Tuning a nanobody against a TraR/DksA family regulator

The target is a TraR/DksA family transcriptional regulator from the Telluria group, possibly just one domain of the protein. The binder is a 112-residue nanobody, numbered sequentially along the chain rather than by an antibody scheme.

Target sequence: MNGLETQQWETLQERLRQDYAGLLAQLADETLHTAALRRPLPHETQASPSDNASQRSFEAQQMEAAAHTLQQLQSVRHALTKFAEASYGLCESCGDHIGYSRLNARPDARLCIDCQTRAELHGRPQPA

Starting nanobody: EVQLVESGGGLVQAGGSLRLSCVASGINADTKNMAWYRQPPGNERDWVATIVRKNINYADSVKGRFTVSRDNAKNTLYLQMNSLEPEDTATYYCWDLRNWIWGQGTLVTVSS

This is the structural model for those sequences.
């Protein structure tokens, strides 16, 4: 199917399922930490400005981590939906086969190497 | 926002033919990466066919009877259904693979 042998297809699907489950667990942990950090602190005297800036910087880093994990989760989910509709392994830009070598390295790749290179030269690169 | 509107469904006798249409509209709407699904009465949605640019894949149950095509100028995806059987009775949906948007569906009823 789409340039992949049956075993390659099944192995890549299982890897993506495992990645999805791991990212769900990671997101749950990150959102729990963020929620705990946003609770008002009871009965605190006014902290120094540097203490407040450090707390805000830490909170911003935690929110950024959850946003990054969500982006990864969406990418893996997007790749998983393609198996049911027989589109996995096809380049979204040109329709050619992405190829097993590239998918083995990046199971959630959306473009073949040629189209990925062209997109990076003419637009904003996708985050790694 | 992308919107999908299916049409062309109806009642047809077994052995007959229908052509379904799916019109995509909205900012950046196109029909380059699309799928057809169907939902038989009382059952889950089943995959029918997928088109990614030039590459077309069909479910085994419809191969040789159904043909996907598109008109890029009209942002319209087509499903030509030939040699229809009662088992093809379902609500047919188009699905946008990039935007993850369903159309409203069009009902096809095949009588014996």
């Amino acid at each position: 199917m789409n340039g992949l042998e049956t075993q390659q297809w099944e192995t890549l699907q299982e890897r993506l399922r495992q990645d999805y489950a791991g990212l769900l667990a990671q997101l749950a942990d990150e959102t729990l930490h963020t929620a705990a950090l946003r609770r008002p602190l009871p009965h605190e005297t006014q902290a120094s400005p540097s203490d407040n800036a450090s707390q805000r910087s830490f909170e911003a880093q935690q929110m950024e981590a959850a946003a990054h994990t969500l982006q990864q989760l969406q990418s893996v989910r997007h790749a998983l939906t393609k198996f049911a509709e027989a589109s996995y392994g096809l380049c979204e830009s040109c329709g050619d086969h992405i190829g097993y070598s590239r998918l083995n390295a990046r199971p959630d790749a959306r473009l073949c190497i040629d189209c990925q290179t062209r997109a990076e030269l003419h637009g904003r690169p996708q985050p790694a | 926002e992308v919107q999908l509107v299916e049409s062309g469904g109806g009642l047809v006798q077994a052995g007959g033919s229908l052509r379904l249409s799916c019109v995509a509209s909205g900012i950046n709407a196109d029909t380059k990466n699309m799928a057809w699904y169907r939902q038989p009465p009382g059952n889950e949605r089943d995959w029918v066919a997928t088109i990614v640019r030039k590459n077309i894949n069909y479910a085994d149950s419809v191969k040789g009877r159904f043909t996907v095509s598109r008109d890029n100028a009209k942002n319209t995806l087509y499903l030509q259904m030939n040699s229809l059987e009662p088992e093809d009775t379902a609500t047919y949906y188009c699905w946008d693979l990039r935007n993850w948007i369903w159309g409203q569906g069009t009902l096809v009823t095949v009588s014996s």

The site runs from a target helix bearing R77, H78 and E85 into a loop that includes A86, L90 and E92 through D96, with the N-terminal N2 nearby. The nanobody surrounds E85 with Y37, W47, T50, W95 and L97, and lays CDR2 along the loop. All structures here are computed, and changes in binding reflect how a prediction rates each interface, not a measurement. Each step modifies the best design so far, the parent.

1. W100E replaces a CDR3 tryptophan that packs on target R77 and H78 and hydrogen bonds to H78. The variant is predicted to bind more strongly and becomes the parent. The glutamate keeps the H78 contacts and forms a salt bridge with R77, so a complementary charge probably suits this basic patch better than a large ring. Elsewhere, binder N55 gains a hydrogen bond to the target G95 backbone and the binder R98 backbone gains one to target R110, while binder N57 loses its bond to target N2.

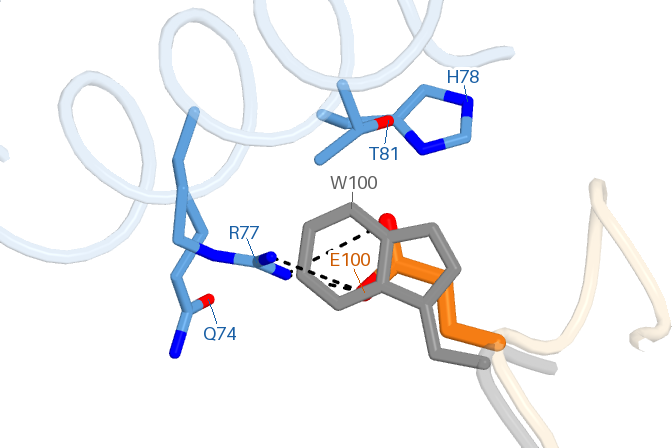
W100E beside target R77, H78 and T81, with the old side chain gray, the new one orange and target residues blue. Throughout, dashed lines are the polar contacts of just the one model drawn; the description keeps to bonds found in a majority of the models.

2. N55Y changes a CDR2 asparagine that rests on target L90 and bonds to the G95 backbone. The predicted effect is strongly destabilizing, and the parent stands. No reliable docking emerges, so I can only infer that tyrosine is too long for this spot.

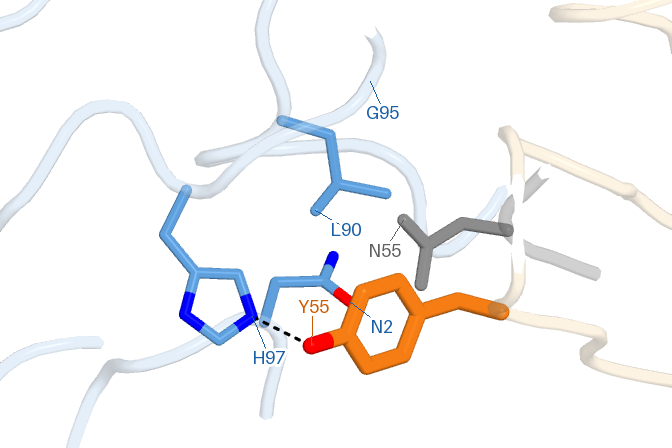
N55Y with target N2, L90, G95 and H97.

3. N33Q lengthens a CDR1 side chain that hydrogen bonds to the backbone of target E92. In the model this looks like a step backward, and N33 stays. Glutamine keeps the bond, and binder N57 picks up target M1 and N2, but the E100 salt bridge, the R98 bond to R110 and R53's packing on target S93 disappear. The extra length may shift the whole binder slightly.

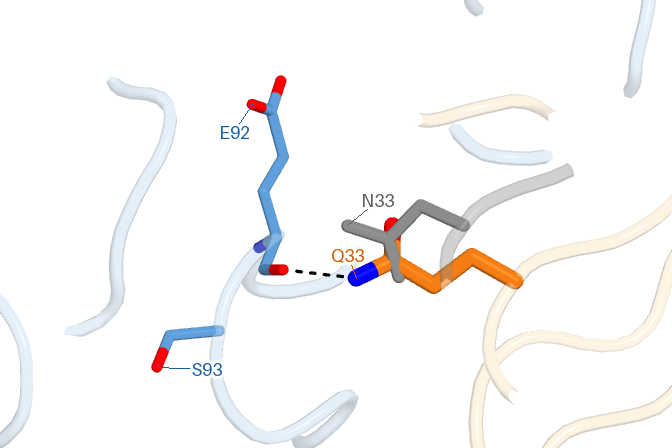
N33Q with target E92 and S93.

4. T50S, R53G, N55K and L97E come together. In CDR2, T50 bonds to the target E85 backbone, R53 lies along E92 through G95, and N55 touches L90 and G95; in CDR3, L97 packs on E85. The set appears to disfavor predicted binding heavily and is dropped. There is no credible complex to inspect. Placing a glutamate against E85 is one suspect, but no replacement is isolated.

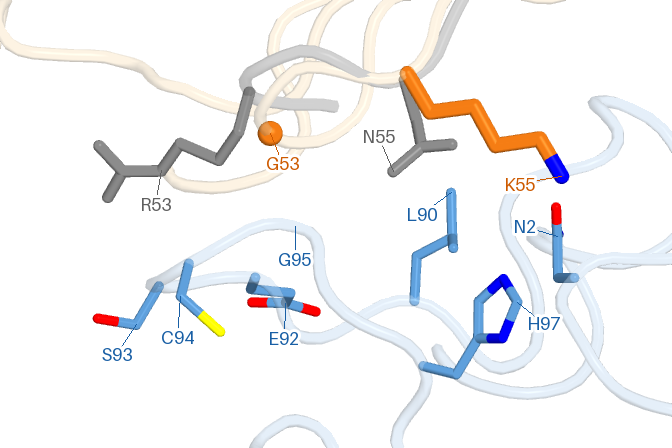
R53G and N55K, overlaid on the parent's pose, with target L90 and E92 through G95.

5. T50R alone replaces the threonine bonded to the target E85 backbone. The variant is expected to bind far less strongly, so T50 stays. The model cannot place the binder with confidence. Arginine near a glutamate sounds attractive, but the threonine's partner is the main chain, and a long side chain probably has no room here.

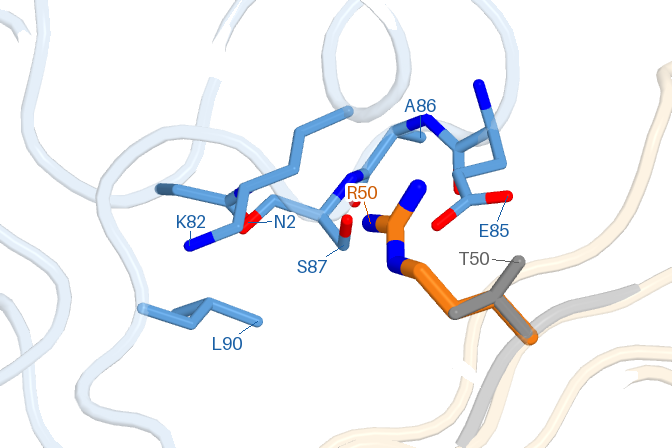
T50R, overlaid on the parent's pose, with target K82, E85, A86 and S87.

6. T50V, L97I, R98S and E100D alter the binder's contacts with the E85 backbone, E85 itself, R110 and the R77/H78 patch, respectively. The computed verdict is severely destabilizing, and the parent is unchanged. The docking is unresolved. Valine lacks threonine's hydroxyl and aspartate has less reach than glutamate, so either could contribute.

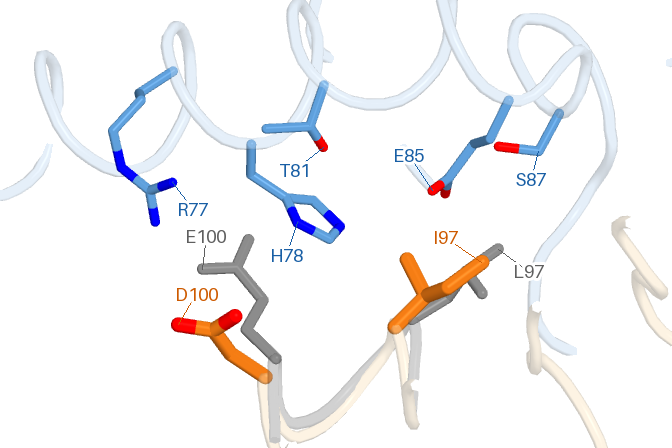
L97I and E100D, overlaid on the parent's pose, with target R77, H78, T81 and E85.

7. L97F puts an aromatic ring where leucine packs on target E85. This looks like a large setback in the prediction and is not kept. With no dependable pose, my inference is that the crowded surroundings of E85 cannot take a rigid ring at this position.

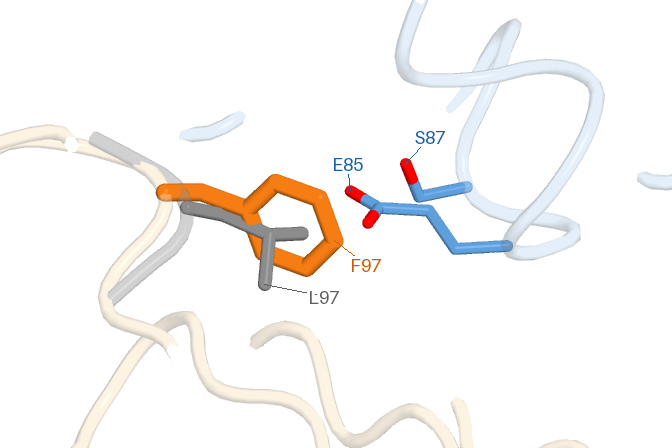
L97F, overlaid on the parent's pose, with target E85 and S87.

8. N57D charges a CDR2 residue that packs on target A86 and bonds to its backbone. On its own, it appears to weaken modelled binding sharply, and N57 stays. No convincing complex forms. The two side chains have nearly the same shape, so the likely cost is losing the amide's hydrogen bond donor or bringing a negative charge to an already acidic site.

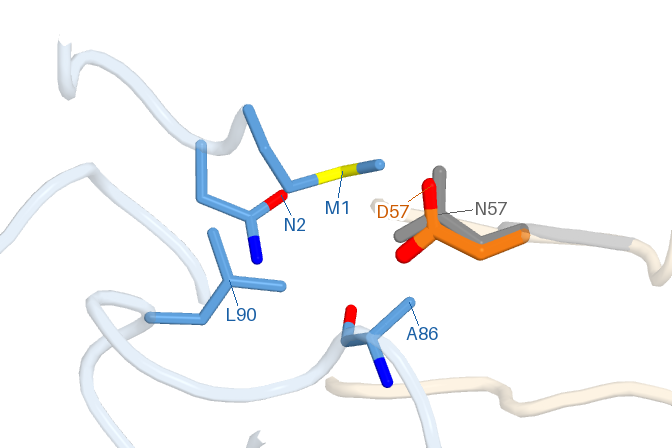
N57D, overlaid on the parent's pose, with target M1, N2, A86 and L90.

9. N28F, V52I, R53G and E100M span the three CDRs. N28 has no steady contact, V52 packs on target L90, R53 follows the E92 to G95 stretch, and E100 engages R77 and H78. Predicted binding is much weaker, and the set is discarded. The placement is too uncertain to assign blame, although glycine removes the side chain at 53 and methionine cannot make a salt bridge.

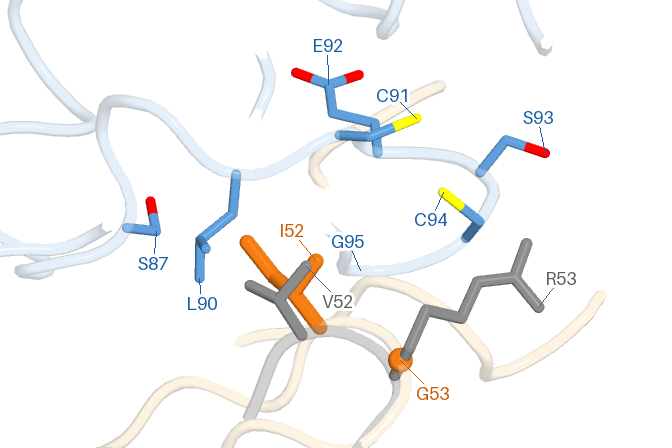
V52I and R53G with target S87 and L90 through G95.

10. N33Q, N55Q, L97F and E100P change residues touching target E92, L90 and G95, E85, and R77 and H78, respectively. The combination is computed to be strongly destabilizing and is set aside. It yields no trustworthy pose. N33Q and L97F each hurt alone, so this says little about the other two.

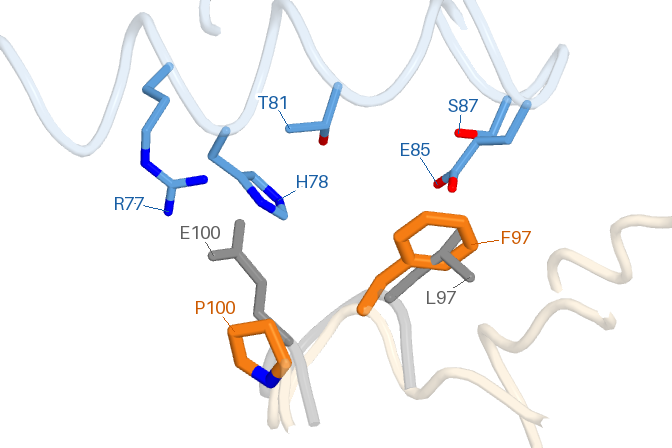
L97F and E100P, overlaid on the parent's pose, with target R77, H78, T81 and E85.

11. T50K tries lysine in place of the threonine that holds the target E85 backbone. The prediction makes it a big step backward, and threonine remains. Again the binder finds no settled position. As with arginine, a long cation seems a poor substitute for a short hydroxyl side chain.

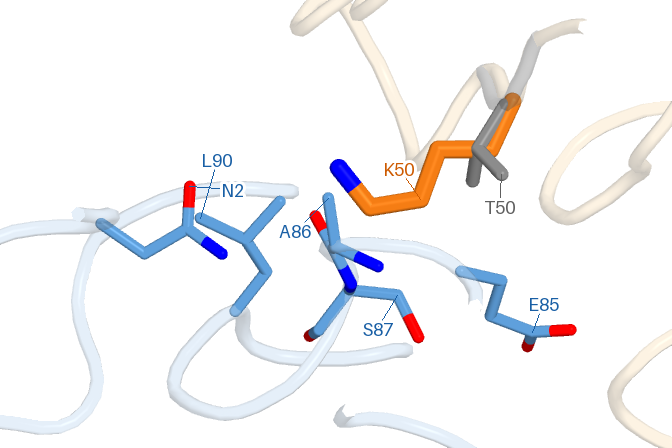
T50K, overlaid on the parent's pose, with target E85, A86, S87 and L90.

12. N33T, T50I, R53K and L97S affect the bond to target E92, the bond to the E85 backbone, the contacts along E92 through G95, and the packing on E85. Together they appear to disfavor computed binding greatly, and none is kept. No clear docking results. Disturbing two of E85's partners is a plausible cause, though not a demonstrated one.

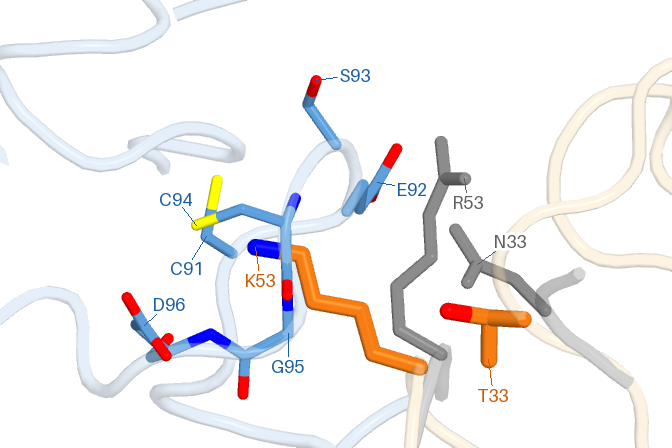
R53K and N33T, overlaid on the parent's pose, with target C91 through D96.

13. R53V shortens the arginine that bonds to the backbones of target E92 and S93 and packs on S93, C94 and G95. The variant is predicted to bind more strongly and becomes the parent. Valine keeps only the packing on C94 and G95; binder R98 also loses its bond to R110, and E100 its packing on H78. These losses do not explain the gain. Perhaps a compact, branched side chain steadies CDR2 while still covering the target loop.

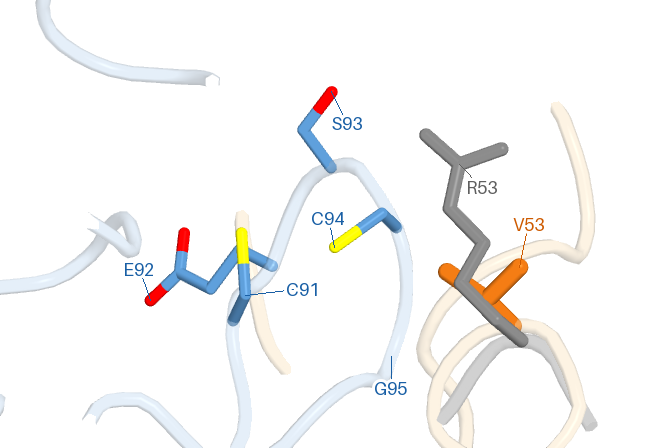
R53V with target C91 through G95.

14. D30G, V52I, L97A and E100M replace a CDR1 residue with no steady contact and the residues meeting target L90, E85 and R77/H78. The modelled effect is destabilizing, so the parent stands. G30 stays out of contact and I52 adds target S87 to its packing, but A97 only grazes H78 and E85, and M100 rests on H78 with no salt bridge or hydrogen bond. The losses in CDR3 probably outweigh the extra packing.

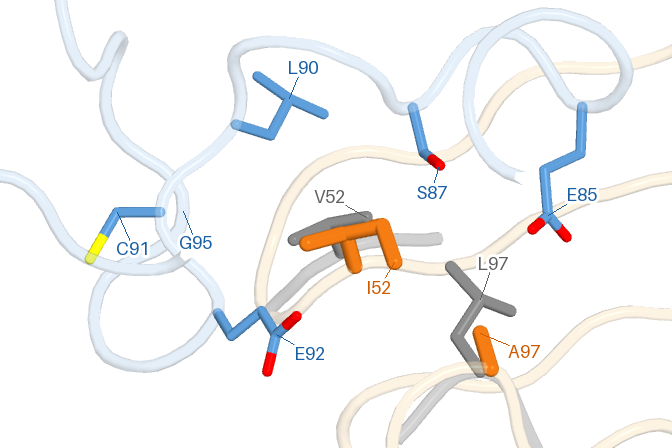
V52I and L97A with target E85, S87 and L90.

15. N28G, N55H, L97I and N99R arrive together. N28 and N99 have no steady contacts, N55 now just packs on target L90, and L97 packs on E85. This looks like an improvement in predicted binding, and all four carry forward. H55 keeps L90 and hydrogen bonds to target N2, I97 still packs on E85, and G28 and R99 make no lasting contact. Binder Y37 and W47 gain packing on E85 and A84, respectively, while N57 loses its packing on A86. Histidine may fit where the longer tyrosine did not, but no one replacement can take the credit. L97I also featured in step 6, which suggests its companions caused that decline.

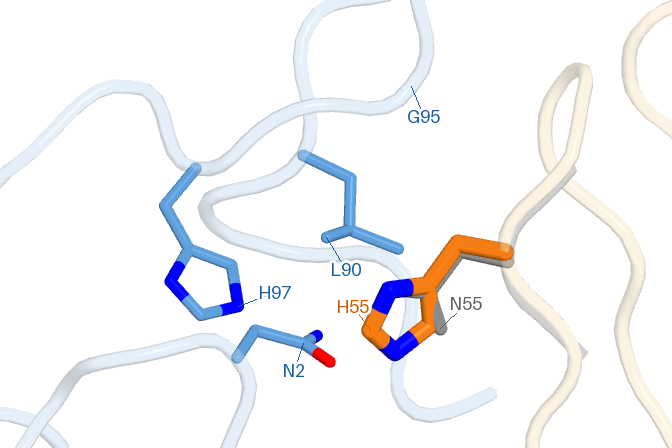
N55H with target N2, L90, G95 and H97.

16. K32Y, T50I, V53M and E100D change a CDR1 lysine that packs on target S93 and bonds to its backbone, plus the residues meeting the E85 backbone, C94/G95 and R77/H78. The set appears to disfavor predicted binding strongly and is dropped. The model offers no reliable complex. Every variant that replaces T50 shares this fate, though here the other replacements could contribute.

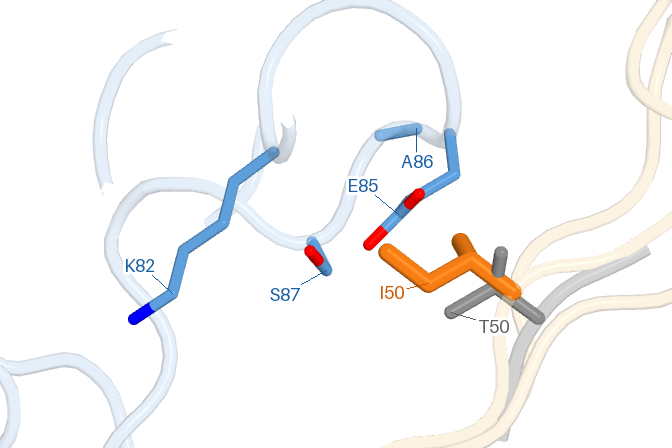
T50I, overlaid on the parent's pose, with target K82, E85, A86 and S87.

The best design is the step 15 variant, carrying N28G, R53V, N55H, L97I, N99R and W100E. It is predicted to bind far better than the start, with a confidently modelled interface.

Final nanobody: EVQLVESGGGLVQAGGSLRLSCVASGIGADTKNMAWYRQPPGNERDWVATIVVKHINYADSVKGRFTVSRDNAKNTLYLQMNSLEPEDTATYYCWDIRREIWGQGTLVTVSS

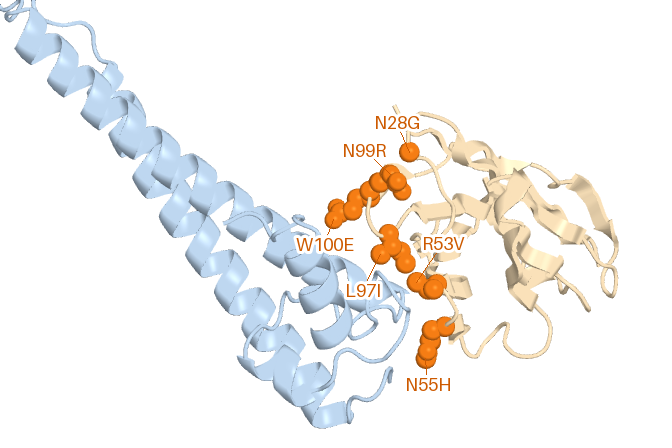
The final complex, with the target pale blue, the binder pale orange and side chains that differ from the start as orange spheres.

The predictions favor a close fit around target E85. Binder Y37 and W95 hydrogen bond to it, W47 and T50 hold its backbone, and leucine or isoleucine at 97 packs against it. Along the target loop, they favor compact side chains: valines at 52 and 53 on L90 and C94/G95, asparagine at 33 for the E92 backbone, and asparagine at 57 for A86 and N2. Position 55 accepts asparagine or histidine, and K32 meets target S93. Complementary charges sit at the edges, with binder E100 against R77 and H78, and K54 against D96, although K54 is never varied. The predictions argue against long cations at 50, tyrosine at 55, phenylalanine at 97, aspartate at 57 and glutamine at 33.